# A nanobody against a HicA family toxin

The starting design is a 113-residue nanobody modelled against a type II toxin-antitoxin system HicA family toxin from Acidobacteriota. Every structure and binding effect described here is computed, and none is measured.

Target sequence: MSQWPATKARLVKKALFSIGWKKLRQEGTSHMILQHPKHGLYVWAFHDSVEIGPRMMKRIADKTGLTPEDL

Starting nanobody: DVQLVESGGGLVQPGGSLRLSCAASESSIRGDNMAWYRQGPGEQRELVAVIAEDGFPFYADSVKGRFTISRDNAKNMVYLLMSNLRPEDTAVYYCNRLTNGPWGQGTQVTVSS

Backbone model:
């Protein structure tokens, strides 16, 4: 069973900020580089209104340290 | 552990060009965002360019329009084509994943008139 529900990108981004990620750089309206002192850098390319499916949530979590409890 | 080996640096005149290469070993770079960083004399390491897993490039403002980052996932390679080089581009250039992983030896680029 997937532990990752489909989630609006806005909420995922908020959760990433809550665990220590911050915006390093914005490119246009669609791409941004996030920075975390432990995990390094991550490319965020989702518009806020996009719904991110469970499979992509898993990939994000694997690279960012996000857990289901952080949502 | 993935090892990343930088090469292609050298001494070049202002206005010249160089192509840096980053060879990854042990594991594929597919699915990873890759980057070039640089560290000039007495400076902190700074981000130069990023190539996202989907191929989208980012550039520091100081190099935008002059540098081109690219990747070849089949060859497990990342490249940085540097054009119109200036003395302020002098640095050791490092390739890395967008994680706080280990750093390689880097490759020296010196731009001198």
């Amino acid at each position: 069973m997937s532990q990752w529900p489909a989630t609006k990108a806005r909420l995922v981004k908020k959760a990433l900020f809550s665990i220590g990620w911050k915006k390093l750089r914005q490119e246009g309206t669609s791409h941004m580089i996030l920075q975390h002192p432990k995990h390094g850098l991550y490319v965020w390319a989702f518009h806020d209104s996009v719904e991110i499916g469970p499979r992509m949530m898993k990939r994000i979590a694997d690279k960012t340290g996000l857990t289901p409890e952080d949502l | 552990d993935v090892q990343l080996v930088e090469s292609g640096g050298g001494l070049v005149q202002p206005g010249g060009s160089l192509r840096l290469s980053c060879a990854a070993s042990e594991s594929s770079i597919r699915g990873d965002n890759m980057a070039w960083y640089r560290q000039g004399p007495g400076e902190q390491r700074e981000l130069v360019a990023v190539i996202a897993e989907d191929g989208f490039p980012f550039y520091a403002d100081s190099v935008k329009g002059r540098f081109t980052i690219s990747r070849d996932n089949a060859k497990n390679m990342v490249y940085l084509l540097m054009s119109n080089l200036r003395p302020e581009d002098t640095a050791v250039y490092y390739c890395n994943r967008l994680t706080n992983g280990p750093w390689g030896q880097g490759t020296q680029v010196t731009v001198s008139s």

Residues are numbered sequentially along each chain, with no antibody scheme. The nanobody lies across target strands, with its CDR2 against E27, H31, I33 and V43 and its CDR3 beside L41. CDR1 and CDR2 also reach a target helix carrying R59 and K63. Each step makes replacements in the binder and is compared with the working design, the best so far.

## CDR3 and the neighbouring loops

Step 1. Binder Y59 hydrogen-bonds through its backbone to target R25, while T99 only grazes target H39, G40 and L41. Do Y to L at position 59 and T to P at position 99 make binding less effective?

Prediction: No, far more effective, and both are carried forward. L59 keeps the backbone bond. P99 packs against target G40, L41 and K63 and forms a backbone hydrogen bond with L41, while binder D32 gains a salt bridge to K63. Proline may hold the loop in a fitting shape, though neither replacement is tested alone.

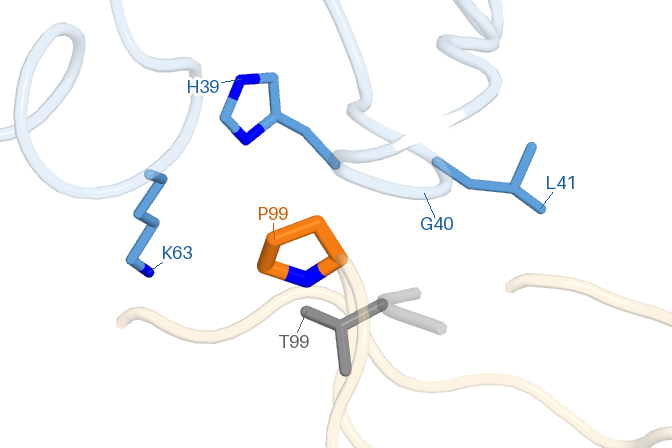
T to P at position 99 beside target H39, G40, L41 and K63, with the old side chain gray, the new one orange and target residues blue. In every panel, a dashed line is a polar contact in that particular model; only those that persist from model to model count as bonds in the text.

Step 2. Binder L98 and P99 both rest on target L41. Would L to F at position 98 and P to S at position 99 hurt binding?

Prediction: Yes, badly. F98 hardly reaches L41, and S99 touches it without the backbone bond. A poorly fitting ring, a looser loop or both could be responsible.

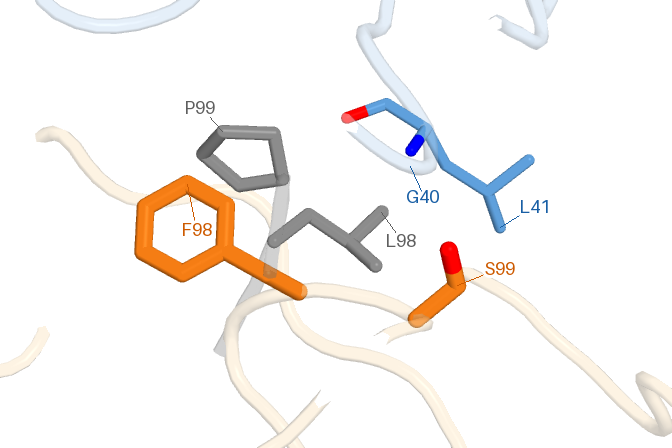
L to F at position 98 and P to S at position 99 near target G40 and L41, with the old binder overlaid on the new pose.

Step 3. Binder P99 sits against target G40, L41 and K63. What is the binding outcome of P to K at position 99?

Prediction: A reduction. K99 finds no stable contact, although binder L98 picks up a backbone bond to L41. A flexible, positive side chain probably suits this spot beside target K63 poorly.

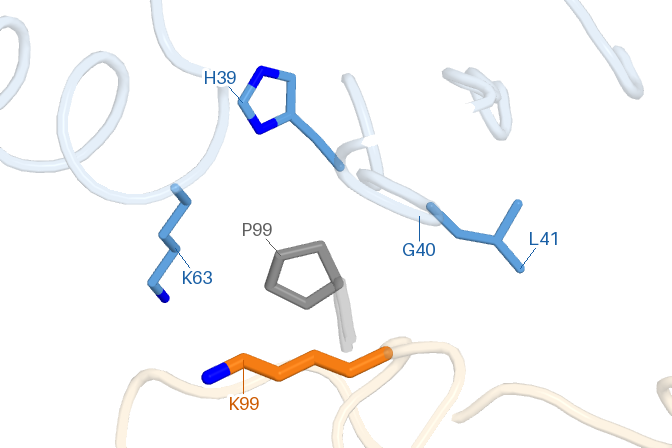
P to K at position 99, with target H39, G40, L41 and K63.

Step 4. In CDR1, the backbone of G31 bonds to target R59; in CDR2, F56 lies on target E27 and H31. Do G to W at position 31 and F to H at position 56 give a poorer binder than the working design?

Prediction: Yes, a poorer one. W31 packs against R59 and H56 keeps the same partners, but salt bridges from binder E53 to target R59 and binder K64 to target E27 disappear. Their loss may explain the drop.

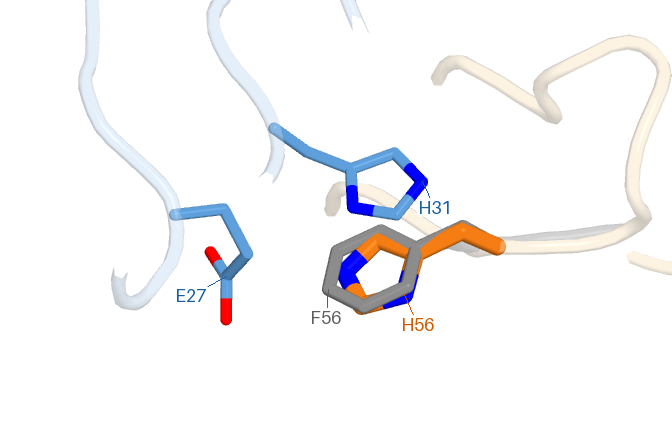
F to H at position 56, with target E27 and H31.

Step 5. Next to P99 and its contacts around target L41, binder N100 touches target H39 and bonds to its backbone. Are P to T at position 99 and N to P at position 100 together affinity-enhancing, affinity-reducing or neutral?

Prediction: Affinity-reducing. T99 has no lasting contact, P100 touches H39 without the bond, and binder K64 loses its salt bridge. A proline one place along apparently cannot stand in for P99.

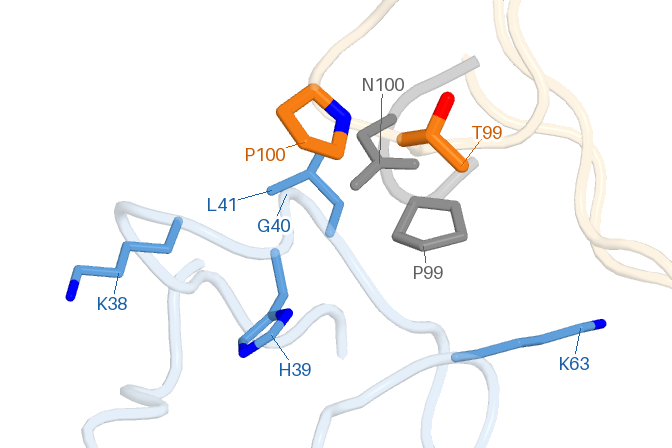
P to T at position 99 and N to P at position 100, with target K38, H39, G40, L41 and K63.

## The CDR2 face and its flanks

Step 6. Binder F58 contacts target E27, H31, M32, I33 and V43, and the backbone of L59 bonds to target R25. Do F to R at position 58 and L to V at position 59 make binding less effective?

Prediction: Yes, much less. The model cannot place this variant reliably, so its contacts are unknown. Putting a charge against greasy I33 and V43 is a plausible cause, but valine may contribute.

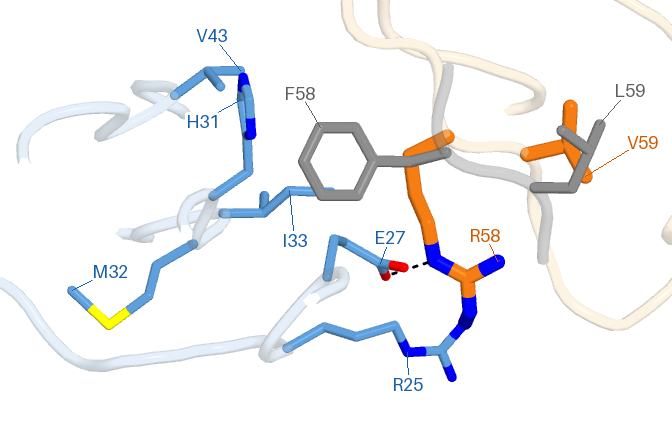
F to R at position 58 and L to V at position 59, with target R25, E27, H31, M32, I33 and V43.

Step 7. Binder P99 nestles against target G40, L41 and K63. Would P to Y at position 99 hurt how the binder sticks?

Prediction: Yes, severely. Y99 touches only K63, and its backbone no longer pairs with L41. The larger ring seems unable to replace proline's compact fit.

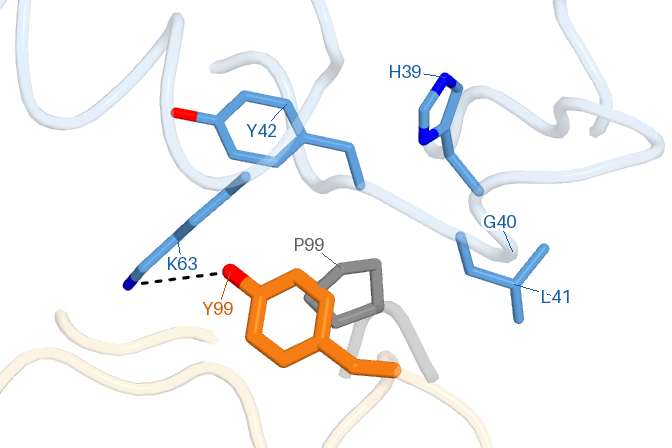
P to Y at position 99, with target H39, G40, L41, Y42 and K63.

Step 8. Binder D32 in CDR1 forms a salt bridge with target K63. What does D to I at position 32 do to binding?

Prediction: No meaningful shift, so the working design stays. I32 only brushes K63. The bridge appears dispensable, perhaps because water competes for both charges.

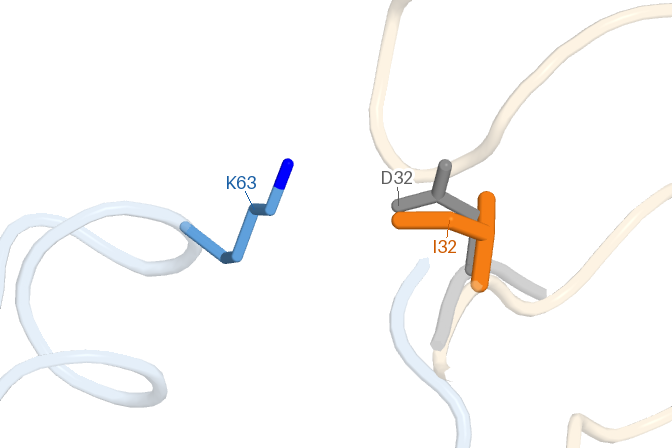
D to I at position 32, with target K63.

Step 9. Binder F56 covers target E27 and H31. Is the variant with F to T at position 56 a poorer binder?

Prediction: Yes, far poorer. T56 touches and hydrogen-bonds to H31 but leaves E27. Binder F58 also loses target M32, and binder K64 its bridge to E27. The broad ring probably supports neighbouring contacts as well as its own.

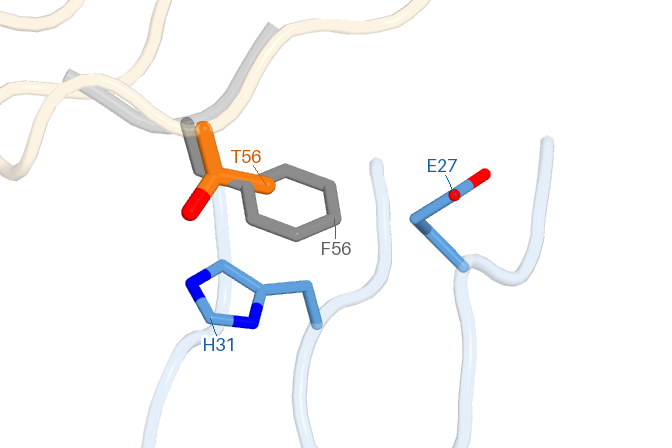
F to T at position 56, with target E27 and H31.

Step 10. Binder F56 meets target E27 and H31, and N100 meets target H39. How should F to I at position 56 with N to Y at position 100 be classed for affinity?

Prediction: Strongly affinity-reducing. Y100 bonds to H39 and packs against it and K63, but I56 touches only H31. Binder F58 loses target M32 and V43, and the K64 bridge breaks. The resemblance to step 9 points toward position 56, without clearing tyrosine.

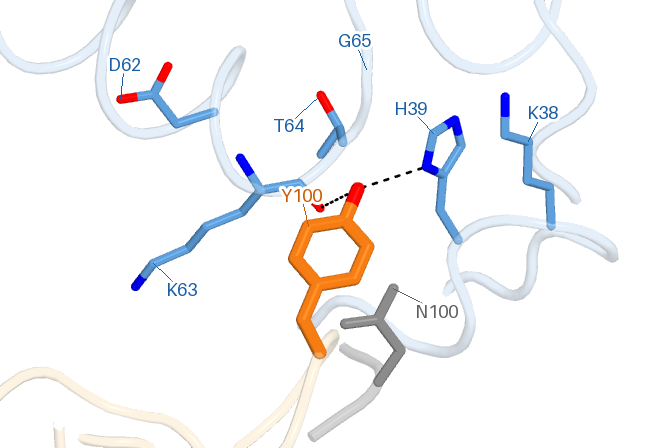
N to Y at position 100, with target K38, H39, D62, K63, T64 and G65.

Step 11. Binder D32 pairs with target K63, and F58 spans the patch around target I33. Do D to E at position 32 and F to E at position 58 make binding less effective?

Prediction: Yes, less effective. E32 keeps its bridge. E58 gains one to target R25 but sits near the like charge of E27 and loses H31, M32 and V43, while binder F56 slips off E27. The new ion pair probably cannot repay the lost packing.

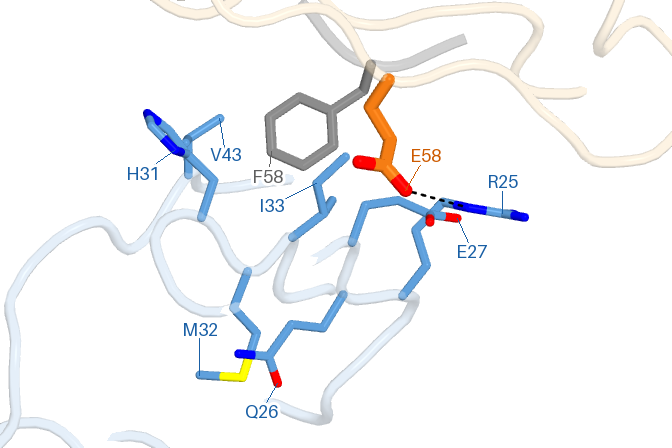
F to E at position 58, with target R25, Q26, E27, H31, M32, I33 and V43.

Step 12. Binder L59 bonds through its backbone to target R25. Would L to F at position 59 hurt binding?

Prediction: No, likely no real effect, and leucine stays. F59 makes the same bond, which needs no side-chain atom.

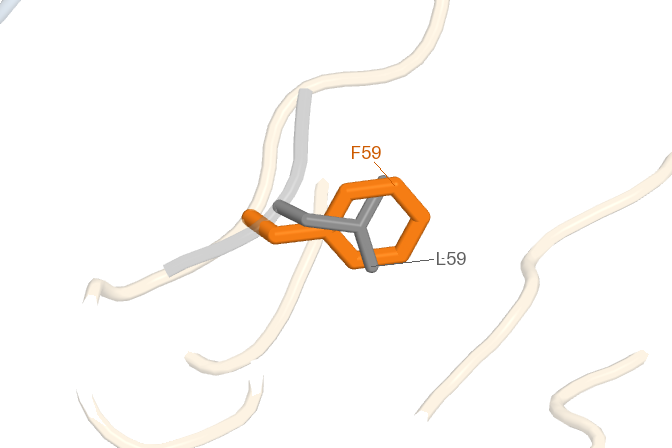
L to F at position 59, with no target residue close enough to draw.

## CDR1, CDR3 and the target helix

Step 13. Binder D32 bridges to target K63, and N100 bonds to the backbone of target H39. What is the binding outcome of D to N at position 32 and N to Q at position 100?

Prediction: An improvement, and both join the working design. N32 hydrogen-bonds to K63, while Q100 bonds to the backbone of target K38 and packs against H39 and G40. Glutamine's extra reach may help, but the credit cannot be divided.

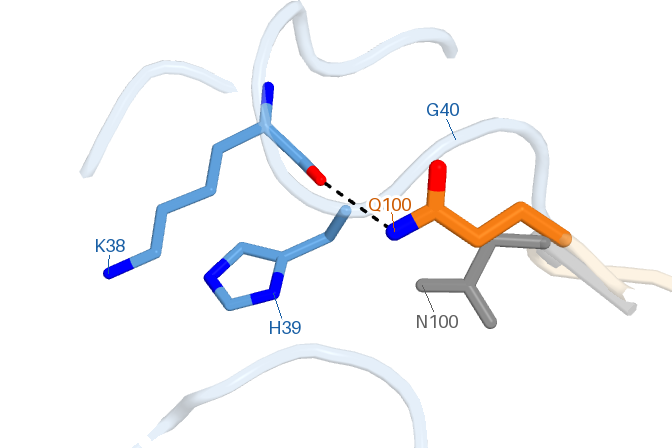
N to Q at position 100, with target K38, H39 and G40.

Step 14. The backbone of binder G31 now bonds to target R59 and K63. Does G to W at position 31 give a poorer binder?

Prediction: No, an equivalent one, and glycine stays. W31 trades the R59 bond for packing and keeps the K63 bond, while binder N32 loses its own. This hints that histidine drove the drop in step 4, although the working design has since changed.

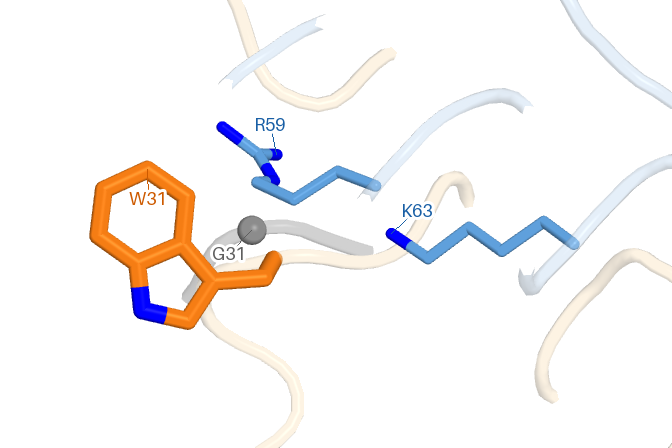
G to W at position 31, with target R59 and K63.

Step 15. Binder G31 bonds to target R59 and K63, and P99 pairs with target L41 and touches K63. Where do G to S at position 31 and P to Y at position 99 fall: enhancing, reducing or neutral?

Prediction: Strongly affinity-reducing. S31 keeps both bonds, but Y99 retains only K63. Binder N32, L47 and Q100 lose links to target K63, L41 and K38, respectively. Given step 7, tyrosine is the likely cause.

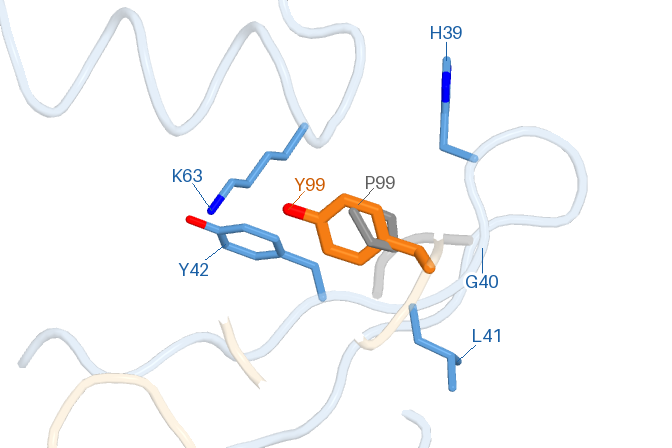
P to Y at position 99, with target H39, G40, L41, Y42 and K63.

Step 16. Binder N33 rests against target V43. Does N to D at position 33 make binding less effective?

Prediction: No, more effective, and it is carried forward. D33 keeps the packing and adds a hydrogen bond to the V43 backbone, although binder N32 lets go of K63. The carboxylate is probably a better partner for the strand's backbone NH.

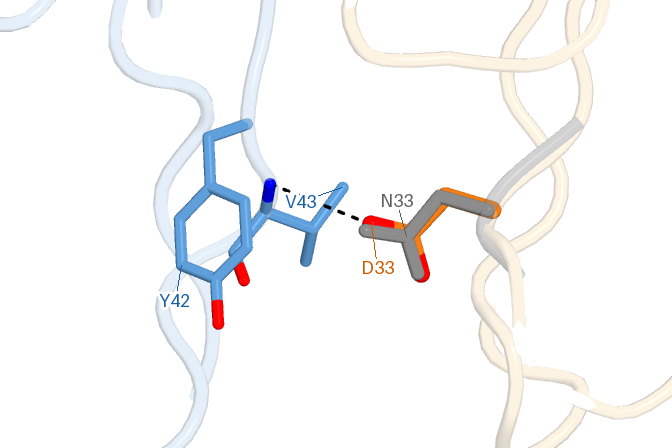
N to D at position 33, with target Y42 and V43.

## CDR2 along the target strands

Step 17. Binder F56 lies over target E27 and H31, and L59 bonds to target R25. Would F to Q at position 56 and L to I at position 59 hurt binding?

Prediction: Yes, greatly. No trustworthy arrangement emerges, so contacts cannot explain it. Losing the ring fits steps 9 and 10, though isoleucine may also matter.

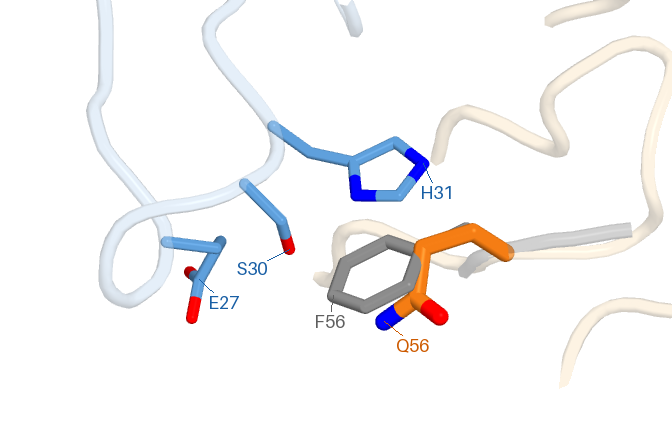
F to Q at position 56 near target E27, S30 and H31, with the variant overlaid on the earlier design's pose.

Step 18. Binder E53 forms a salt bridge with target R59, and F58 covers the patch around target I33. What follows for binding from E to D at position 53 and F to W at position 58?

Prediction: A large reduction. D53 holds no contact, W58 keeps only I33, and binder D33 and L59 lose their hydrogen bonds. Aspartate may be too short, tryptophan too bulky, or both.

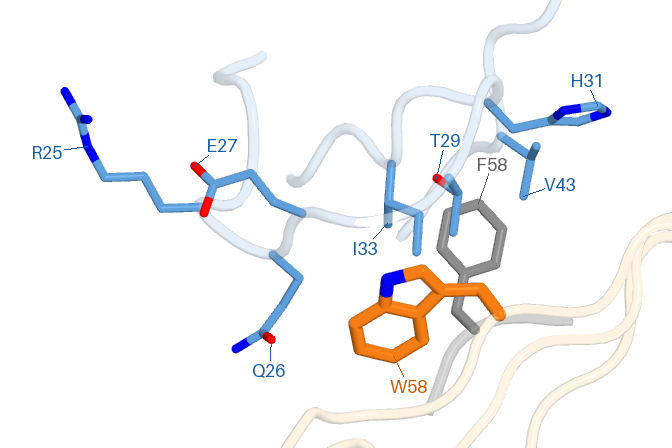
F to W at position 58, with target R25, Q26, E27, T29, H31, I33 and V43.

Step 19. Binder D54 hydrogen-bonds to target H31, and L59 to target R25. Do D to T at position 54 and L to Q at position 59 give a poorer binder?

Prediction: Yes, a poorer one. Q59 preserves the backbone bond, while T54 has no persistent contact. The lost H31 bond is the likelier explanation, though it is not isolated.

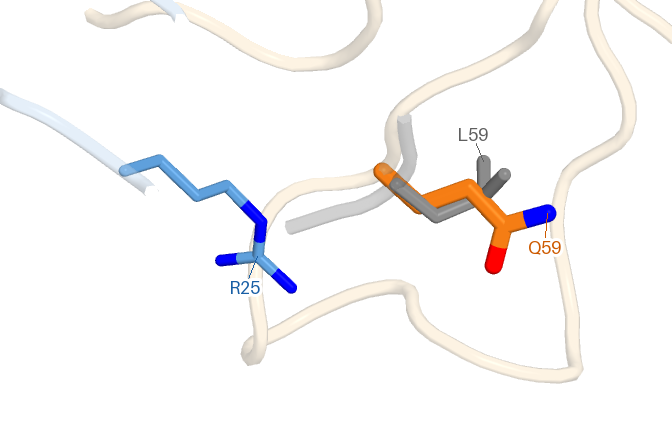
L to Q at position 59, with target R25.

## The resulting interface

The best design comes from step 16. It is predicted to bind far better than the start, with a confidently modelled interface. It carries D to N at position 32, N to D at 33, Y to L at 59, T to P at 99 and N to Q at 100.

Final nanobody: DVQLVESGGGLVQPGGSLRLSCAASESSIRGNDMAWYRQGPGEQRELVAVIAEDGFPFLADSVKGRFTISRDNAKNMVYLLMSNLRPEDTAVYYCNRLPQGPWGQGTQVTVSS

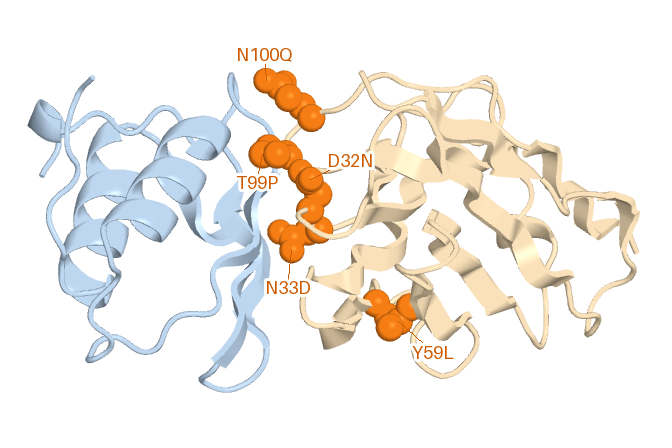
The whole final complex, with the target pale blue, the binder pale orange and side chains that differ from the start as orange spheres.

The predictions favor phenylalanine at binder positions 56 and 58, covering the target patch of E27, H31, M32, I33 and V43, although position 58 is only ever changed alongside another. They favor proline at 99 and leucine at 98 against target L41, with glutamine at 100 reaching the K38 backbone.

Around these, they favor aspartate at binder position 33 for the backbone of target V43 and, less certainly, glutamate at 53 for target R59 and aspartate at 54 for target H31. Binder positions 31, 32 and 59 tolerate some variety. The changes to avoid, by these predictions, are removing the proline, putting smaller or more polar residues at 56, and putting charge or extra bulk at 58.